A binder for this site on the nuclear transport factor 2 family protein from Nocardia vinacea had to cover a chemically mixed surface. Aromatic and aliphatic side chains on the target's strands lay among charged groups and exposed backbone, which offered hydrogen bonds but would be costly to bury unpaired. All structures and binding changes described here were computed, not measured.

Target sequence: MSSANLDDFISDYFGMWNEADEGKRHAAIEAMWADAAAFHISPAGASFAGVPDIRANIDRVNKQNIQEAGFRFRHVNTVANHDSVALQWEMVDGSDQVVGAGRDFILRGADGRMNAVYMFMGL

Starting binder, 70 residues: MTPKELMKKYPSKKASELLMKMLEDYKNMSPEEASKNYTEDEIKAVAVWFDGLEAGEIAEKILEAKEAQQ

Predicted structure:
């Protein structure tokens, strides 16, 4: 994947998590996740398989953290290694105070869609 | 406190640390016993951060036990 492709992926990834409009968010999820993808969250130990379950979890996070609380996710750092991506994020309030942070390890398929995401909250 | 206020007072790193302790406690003791290790606000914060997940349900069970003792 080229550098420009990685930058677009990063922009789209955070756009997906931050998008309050349900229709736009759902379109982004369909575009970014592989049909048989898995999403795993530490330390909660939750796992979601397939787009419907992954979408439901992203919707839940968006409702609580973006829409209700007024927080947003921002990119901190990303390193790619072939089809894998190690991504660092923060969640901030309206005054840019950090409320949350974490690191995601993302495995992409040949088509650039995410096959697996391992989110480590609190790192 | 509102969910937003709880999340700001107990940021994700703190809430994650609390959750890890609560998950361990839940394996080893009753929800009543576990509830004595935390303040009500600490348990609520974990429940808010992990709402909709099994981990959040565990925090809710600990919270219910704590509230029943008041």
């Amino acid at each position: 994947m080229s550098s420009a492709n990685l930058d677009d992926f990063i922009s789209d990834y955070f756009g997906m998590w931050n998008e309050a409009d349900e229709g736009k968010r759902h379109a982004a999820i369909e575009a970014m996740w592989a049909d048989a993808a898995a999403f795993h969250i530490s330390p909660a130990g939750a796992s979601f398989a397939g787009v419907p379950d992954i979408r439901a979890n992203i919707d839940r996070v968006n409702k609580q953290n973006i829409q209700e609380a007024g927080f947003r996710f921002r990119h901190v750092n990303t390193v790619a290694n072939h089809d894998s991506v190690a991504l660092q994020w923060e969640m901030v309030d309206g005054s840019d105070q950090v409320v949350g942070a974490g690191r995601d390890f993302i495995l992409r398929g040949a088509d650039g869609r995410m096959n697996a995401v391992y989110m480590f909250m609190g790192l | 406190m509102t969910p937003k206020e709880l999340m700001k007072k107990y940021p994700s790193k703190k809430a994650s640390e609390l959750l890890m302790k609560m998950l361990e406690d839940y394996k080893n003791m009753s929800p009543e016993e576990a509830s004595k290790n935390y303040t009500e606000d600490e348990i609520k914060a974990v429940a808010v951060w992990f709402d909709g997940l099994e981990a959040g349900e565990i925090a809710e069970k600990i919270l219910e036990a704590k509230e029943a003792q008041q």

In the starting model, the binder's first helix lay against the target's A69, F71 and D93, and its second reached the target's V99 to A101 and the P43/A44 loop. The binder's W49 and F50 supplied aromatic packing, while its L53 rested on the target's A46, F48 and R60. Each trial edited the reference, meaning the best binder so far.

The first trial was K4R/S12L. K4, in helix 1, had packed against the target's A69 and F71 and hydrogen-bonded to the A69 backbone. S12, in helix 2, had touched the target's G100 and bonded to the backbone of V99 and A101. Taken as a pair, the edits appeared to favor predicted binding, and the variant became the reference. R4 kept the lysine's contacts. L12 gave up the A101 bond, kept the one to V99 and added packing on the target's W89 and M121. Elsewhere, binder P11 gained the target's V99, while W49 lost M121 and L53 lost F48. Extra nonpolar burial may have helped, but neither edit was tested alone.

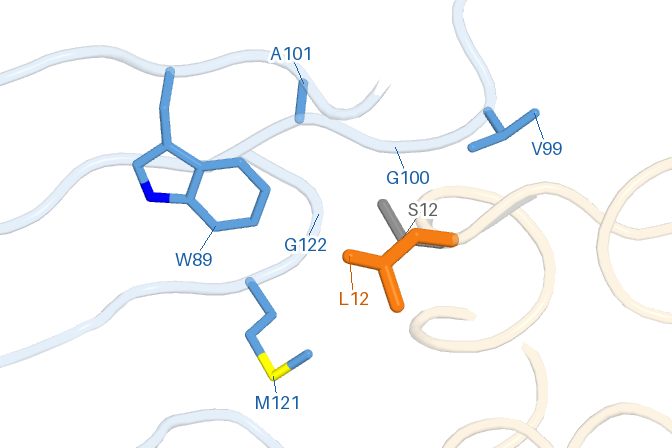
S12L with the target's W89, V99, G100, A101, M121 and G122; in close-ups the old side chain is gray, the new one orange and the target blue. Dashes in these pictures mark polar contacts in a single prediction; the text counts only contacts that most of the models share.

Trial 2 combined M20R/W49N. M20, in helix 2, had rested on the target's P43, and W49, in helix 4, on its M91 and V99. The effect on predicted affinity was a steep drop, and the model could no longer place the binder reliably. Both edits put polar groups where nonpolar side chains had met nonpolar partners, a plausible cause that could not be assigned to either one.

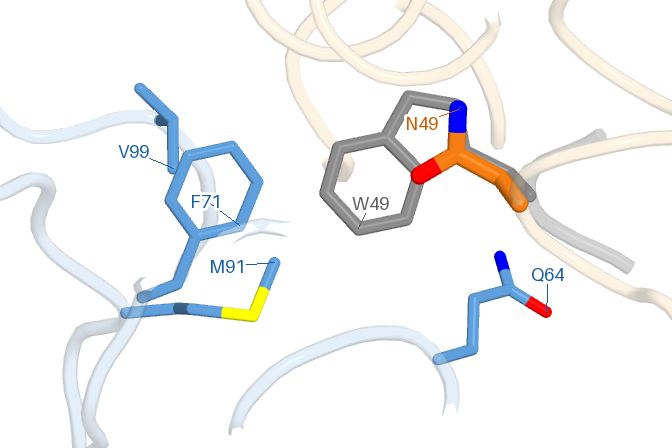
W49N with the target's Q64, F71, M91 and V99.

P11F altered the loop leading into helix 2, where the proline had lain against the target's V99. The change seemed to hurt predicted binding badly, leaving no dependable bound arrangement. Proline restricts the backbone, so its loss may have unsettled the turn that presented the neighboring L12 to the target's strand.

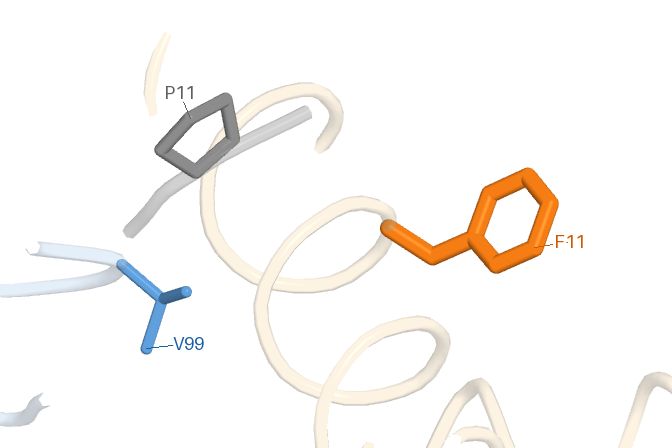
P11F laid onto the reference's pose, with the target's V99.

L53I replaced a loop leucine whose remaining packing partner was the target's R60. Grafting it onto the reference loosened the modelled grip. I53 touched the target's A46 instead of R60. Since the two side chains are isomers, shape was a likelier cause than hydrophobicity.

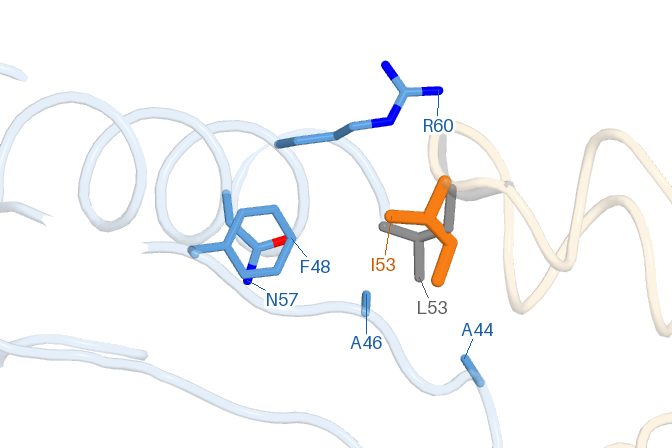
L53I with the target's A44, A46, F48, N57 and R60.

R4Y exchanged the arginine that had packed on the target's A69 and F71 and bonded to the A69 backbone. The variant was predicted to be a much weaker binder. Y4 kept F71 and hydrogen-bonded to the target's D93, but it left A69, and binder K8 lost its packing on F71. A long, flexible cation probably reached the A69 carbonyl in a way that a rigid ring could not.

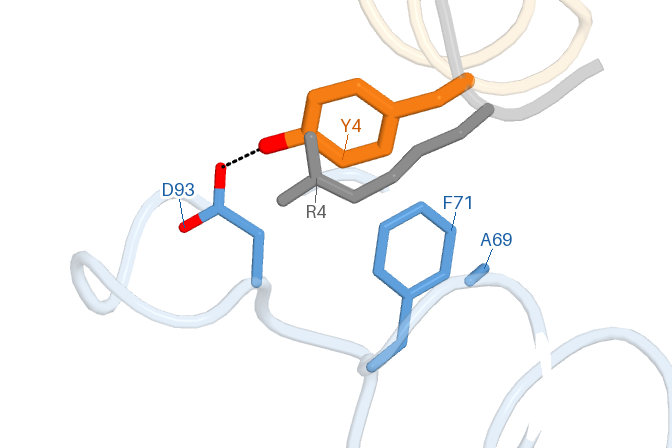
R4Y with the target's A69, F71 and D93.

K13Q changed a helix 2 lysine that had only grazed the target's G122. Taken on its own, it appeared neutral for predicted binding and was not kept. Q13 settled against G122, but that contact and the loss of charge apparently mattered little at the rim of the interface.

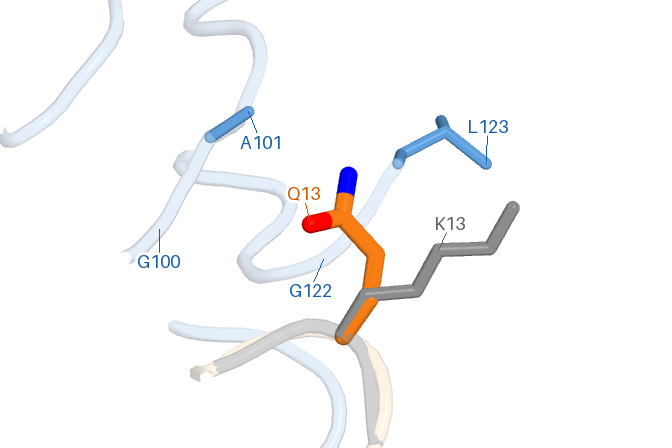
K13Q with the target's G100, A101, G122 and L123.

In trial 7, L19F replaced a helix 2 leucine that had covered the target's P43 and A44. It lowered the computed affinity. F19 retained only P43, and binder F50 also came away from A44. The larger ring may have held the binder off this small loop.

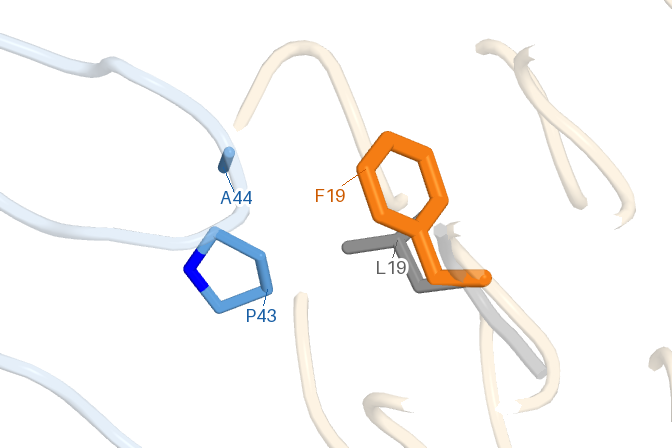
L19F with the target's P43 and A44.

K8Y/D51L came next. K8, in helix 1, had packed on the target's F71 and formed a salt bridge with D93, and the loop residue D51 had bonded through its backbone to the target's R60. The double change seemed to hurt binding in the model. Y8 touched the target's F71, D93, Q97 and V99 and hydrogen-bonded to D93, while L51 preserved the backbone bond. Wider contact perhaps failed to repay the lost salt bridge, although removing an acid near R60 could also have been responsible.

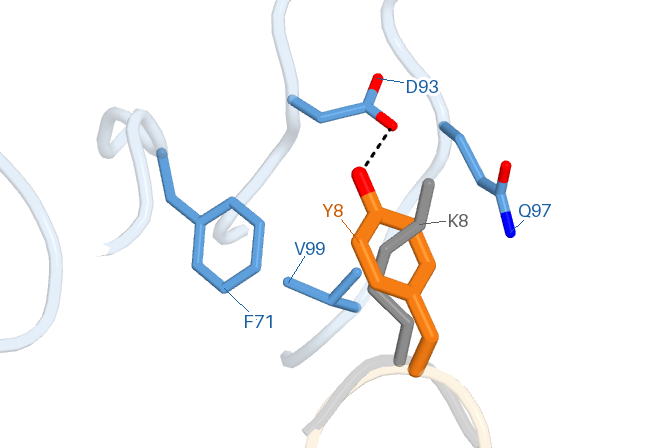
K8Y with the target's F71, D93, Q97 and V99.

P11Q/M20N replaced the proline on the target's V99 and the methionine on its P43. Adding these edits to the reference greatly loosened the predicted hold. Q11 still touched V99 and gained a bond to the target's V98 backbone, N20 scarcely reached P43, and binder F50 shifted from A44 to P43. The result agreed with a structural role for the proline, but the thinner cover over P43 was an equally possible cause.

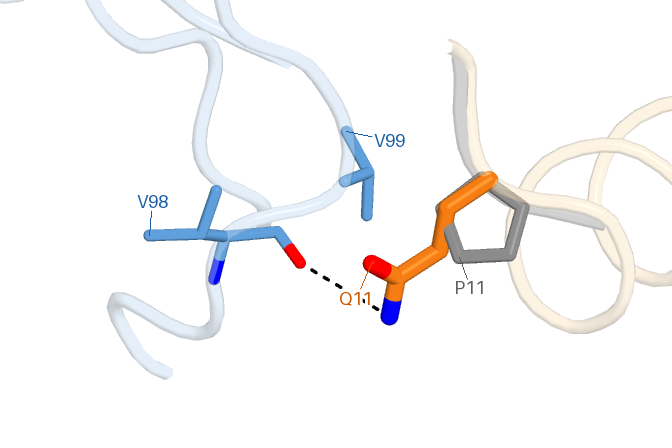
P11Q with the target's V98 and V99.

L12A/L19M edited two leucines of helix 2. L12 had packed on the target's W89, G100 and M121, with a backbone bond to V99, and L19 had covered P43 and A44. This variant was a far weaker binder by prediction, with no trustworthy placement on the target. Disturbing two attachment points of one helix may have been too much, though their separate costs remained unknown.

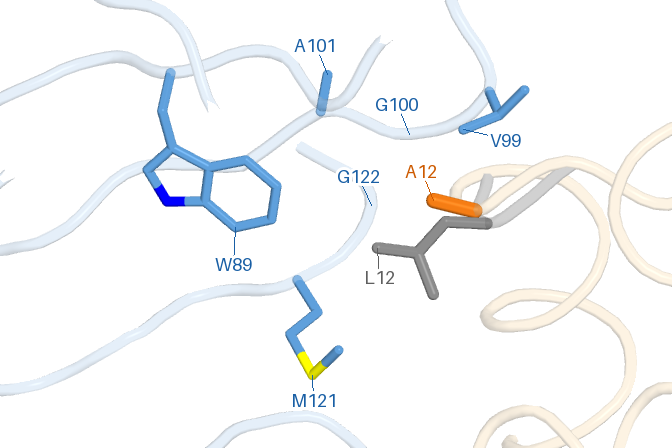
L12A laid onto the reference's pose, with the target's W89, V99, G100, A101, M121 and G122.

L53T put a threonine in place of the loop leucine resting on the target's R60. Taken alone, it appeared to favor computed binding, and it was carried forward in the new reference. T53 packed on the target's A44 and A46. Binder L12 traded W89 for G122, F50 moved from A44 to P43, and D51 lost its bond to R60. A smaller side chain probably let the loop settle against the two alanines. Branching near the backbone was not enough to explain it, because isoleucine shares that feature.

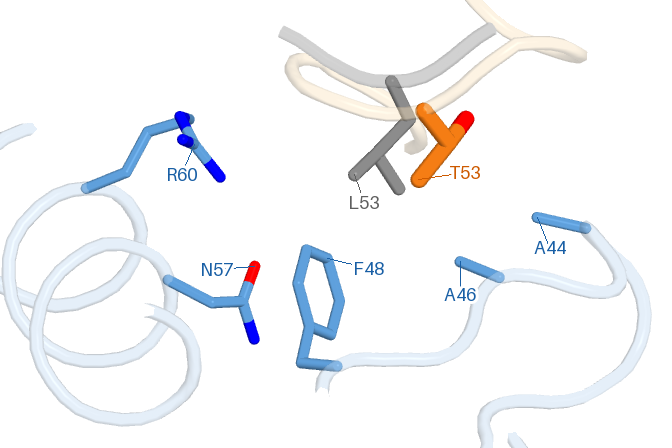
L53T with the target's A44, A46, F48, N57 and R60.

G52D gave a side chain to the adjacent loop glycine, which had only brushed the target's F48 and R60. Predicted affinity fell. D52 packed against R60 and made a salt bridge with it, so the contacts did not explain the decline. The loop may have needed glycine's conformational freedom.

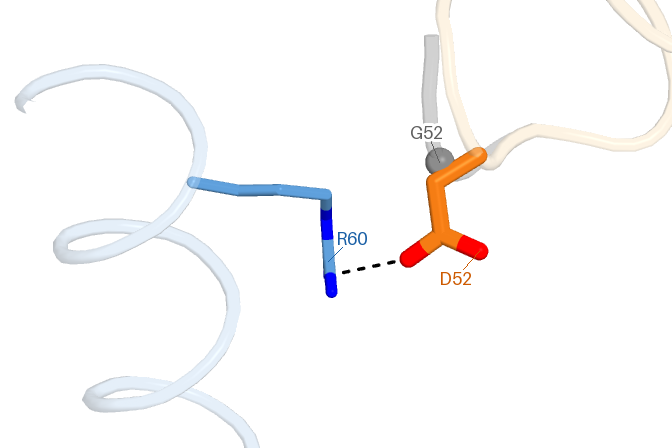
G52D with the target's R60.

Trial 13 joined W49D/T53V. W49 had lain on the target's M91 and V99, and T53 on its A44 and A46. The changes seemed to do severe harm to predicted binding, and no reliable complex emerged. Valine is close to threonine in size, so a charge facing the nonpolar M91/V99 patch was the likelier culprit. That fitted the earlier variant containing W49N, but neither trial isolated the tryptophan.

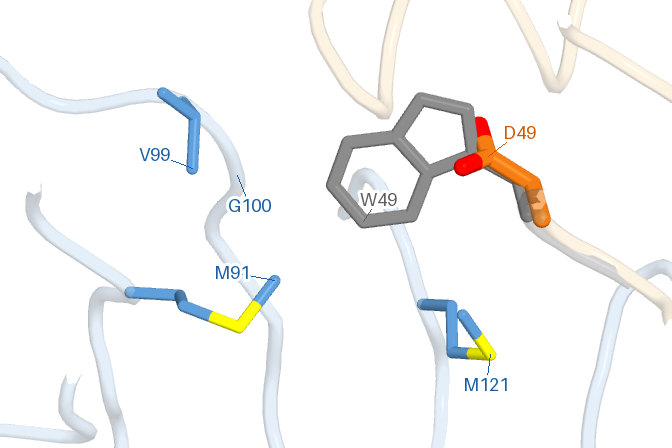
W49D laid onto the reference's pose, with the target's M91, V99, G100 and M121.

A55F enlarged a helix 5 alanine that had sat against the target's A44. Placed on the reference, it sharply weakened the modelled grip, and the binder's position became uncertain. Two alanines in contact imply a close approach, which probably left no room for a phenyl ring.

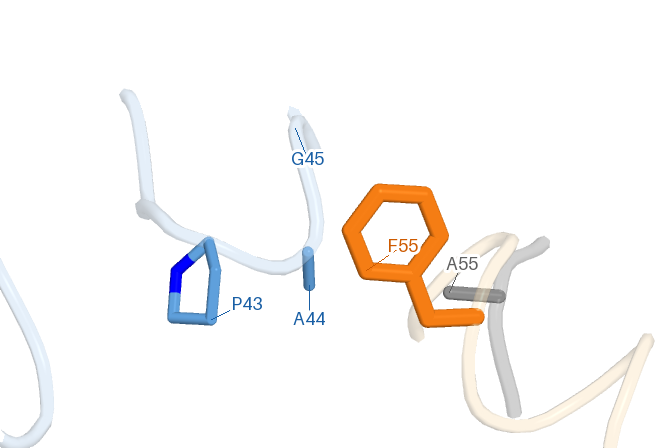
A55F with the target's P43, A44 and G45.

R4K/L12S restored two starting residues while keeping T53. R4 had engaged the target's A69 and F71, and L12 had packed on G100, M121 and G122 and bonded to V99. The variant was predicted to bind about as well as the reference, which was retained. K4 made the same contacts as arginine. S12 kept G100 and the V99 bond and recovered the A101 bond, while binder W49 regained M121 and P11 lost V99. With T53 present, the pair from the first trial thus offered no clear advantage, perhaps because polar and nonpolar contacts compensated for each other.

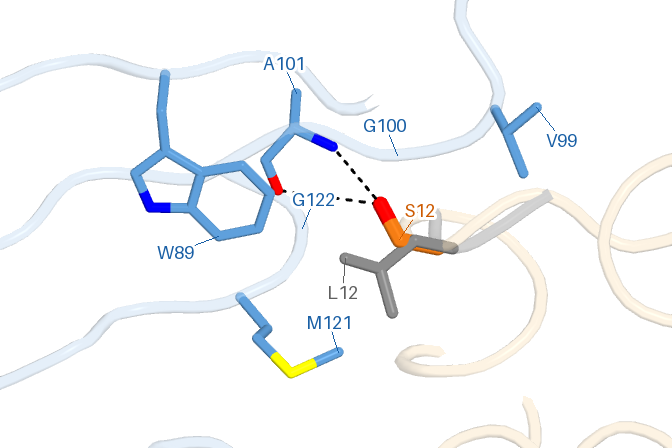
L12S with the target's W89, V99, G100, A101, M121 and G122.

T53W replaced the threonine on the target's A44 and A46. On its own, it appeared to disfavor predicted binding. W53 spread across the target's I41, A44, A46, F48, N57 and M121 and hydrogen-bonded to N57, and binder L12 regained W89. The broader contact did not account for the loss, but the result agreed with a preference for a small residue here.

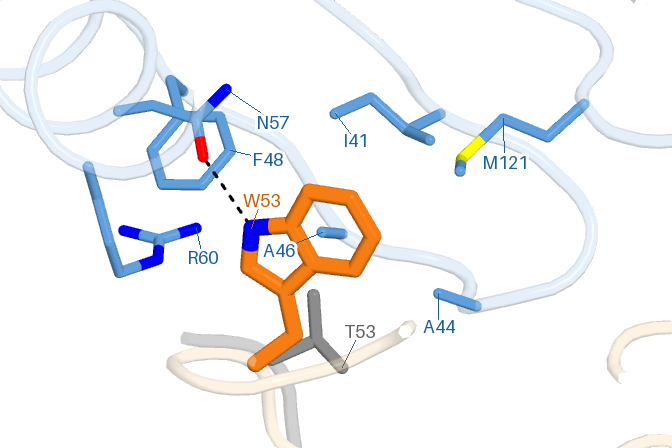
T53W with the target's I41, A44, A46, F48, N57, R60 and M121.

M7L/L12I edited the helix 1 methionine on the target's F71 and the leucine that had bonded to V99 and packed on G100, M121 and G122. Together they reduced the expected affinity. L7 and I12 kept those packing partners, but the V99 backbone bond disappeared, as did binder P11's contact with V99. New packing by binder K13 on G122, W49 on M121 and F50 on A44 did not compensate. Isoleucine's branching may have disturbed the backbone pairing that serine and leucine both allowed, although M7L could have contributed.

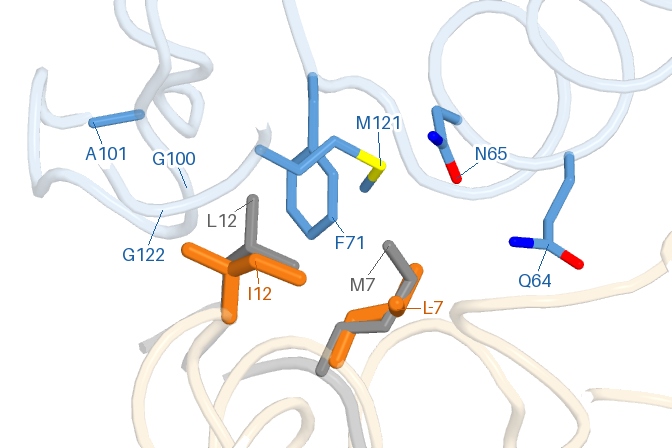
L12I and M7L with the target's Q64, N65, F71, G100, A101, M121 and G122.

The best design overall was the reference from trial 11, carrying K4R/S12L/L53T. It was predicted to bind far better than the start, with a confidently modelled interface.

Final binder: MTPRELMKKYPLKKASELLMKMLEDYKNMSPEEASKNYTEDEIKAVAVWFDGTEAGEIAEKILEAKEAQQ

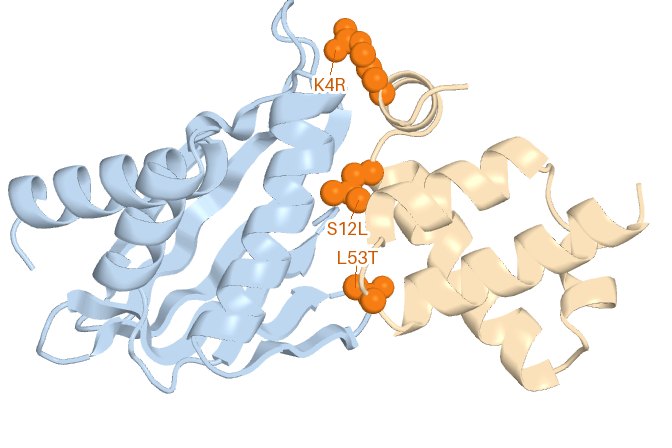
The whole final complex, with the target pale blue, the binder pale orange and the side chains that differ from the start as orange spheres.

The predictions favored a binder that met the target's A69/F71 patch with arginine or lysine at position 4, supported by M7 and by K8 paired with the target's D93. Along the target's V99 strand, they favored proline at 11 and a residue at 12, leucine or serine, that preserved the backbone bond. Binder W49 covered the target's M91 and V99, F50 covered P43 and M121, and the V48 backbone bonded to Q64. The evidence for M7, K8 and W49 came only from paired edits, and V48 and F50 were never varied.

Around the target's P43, A44 and A46, the predictions favored a close fit: leucine at binder position 19, glycine at 52, threonine at 53 and alanine at 55. They disfavored the aromatic replacements tried at 4, 11, 19, 53 and 55 and, less certainly, polar ones at 20 and 49. Added contacts, even a salt bridge, were no guarantee of better predicted binding.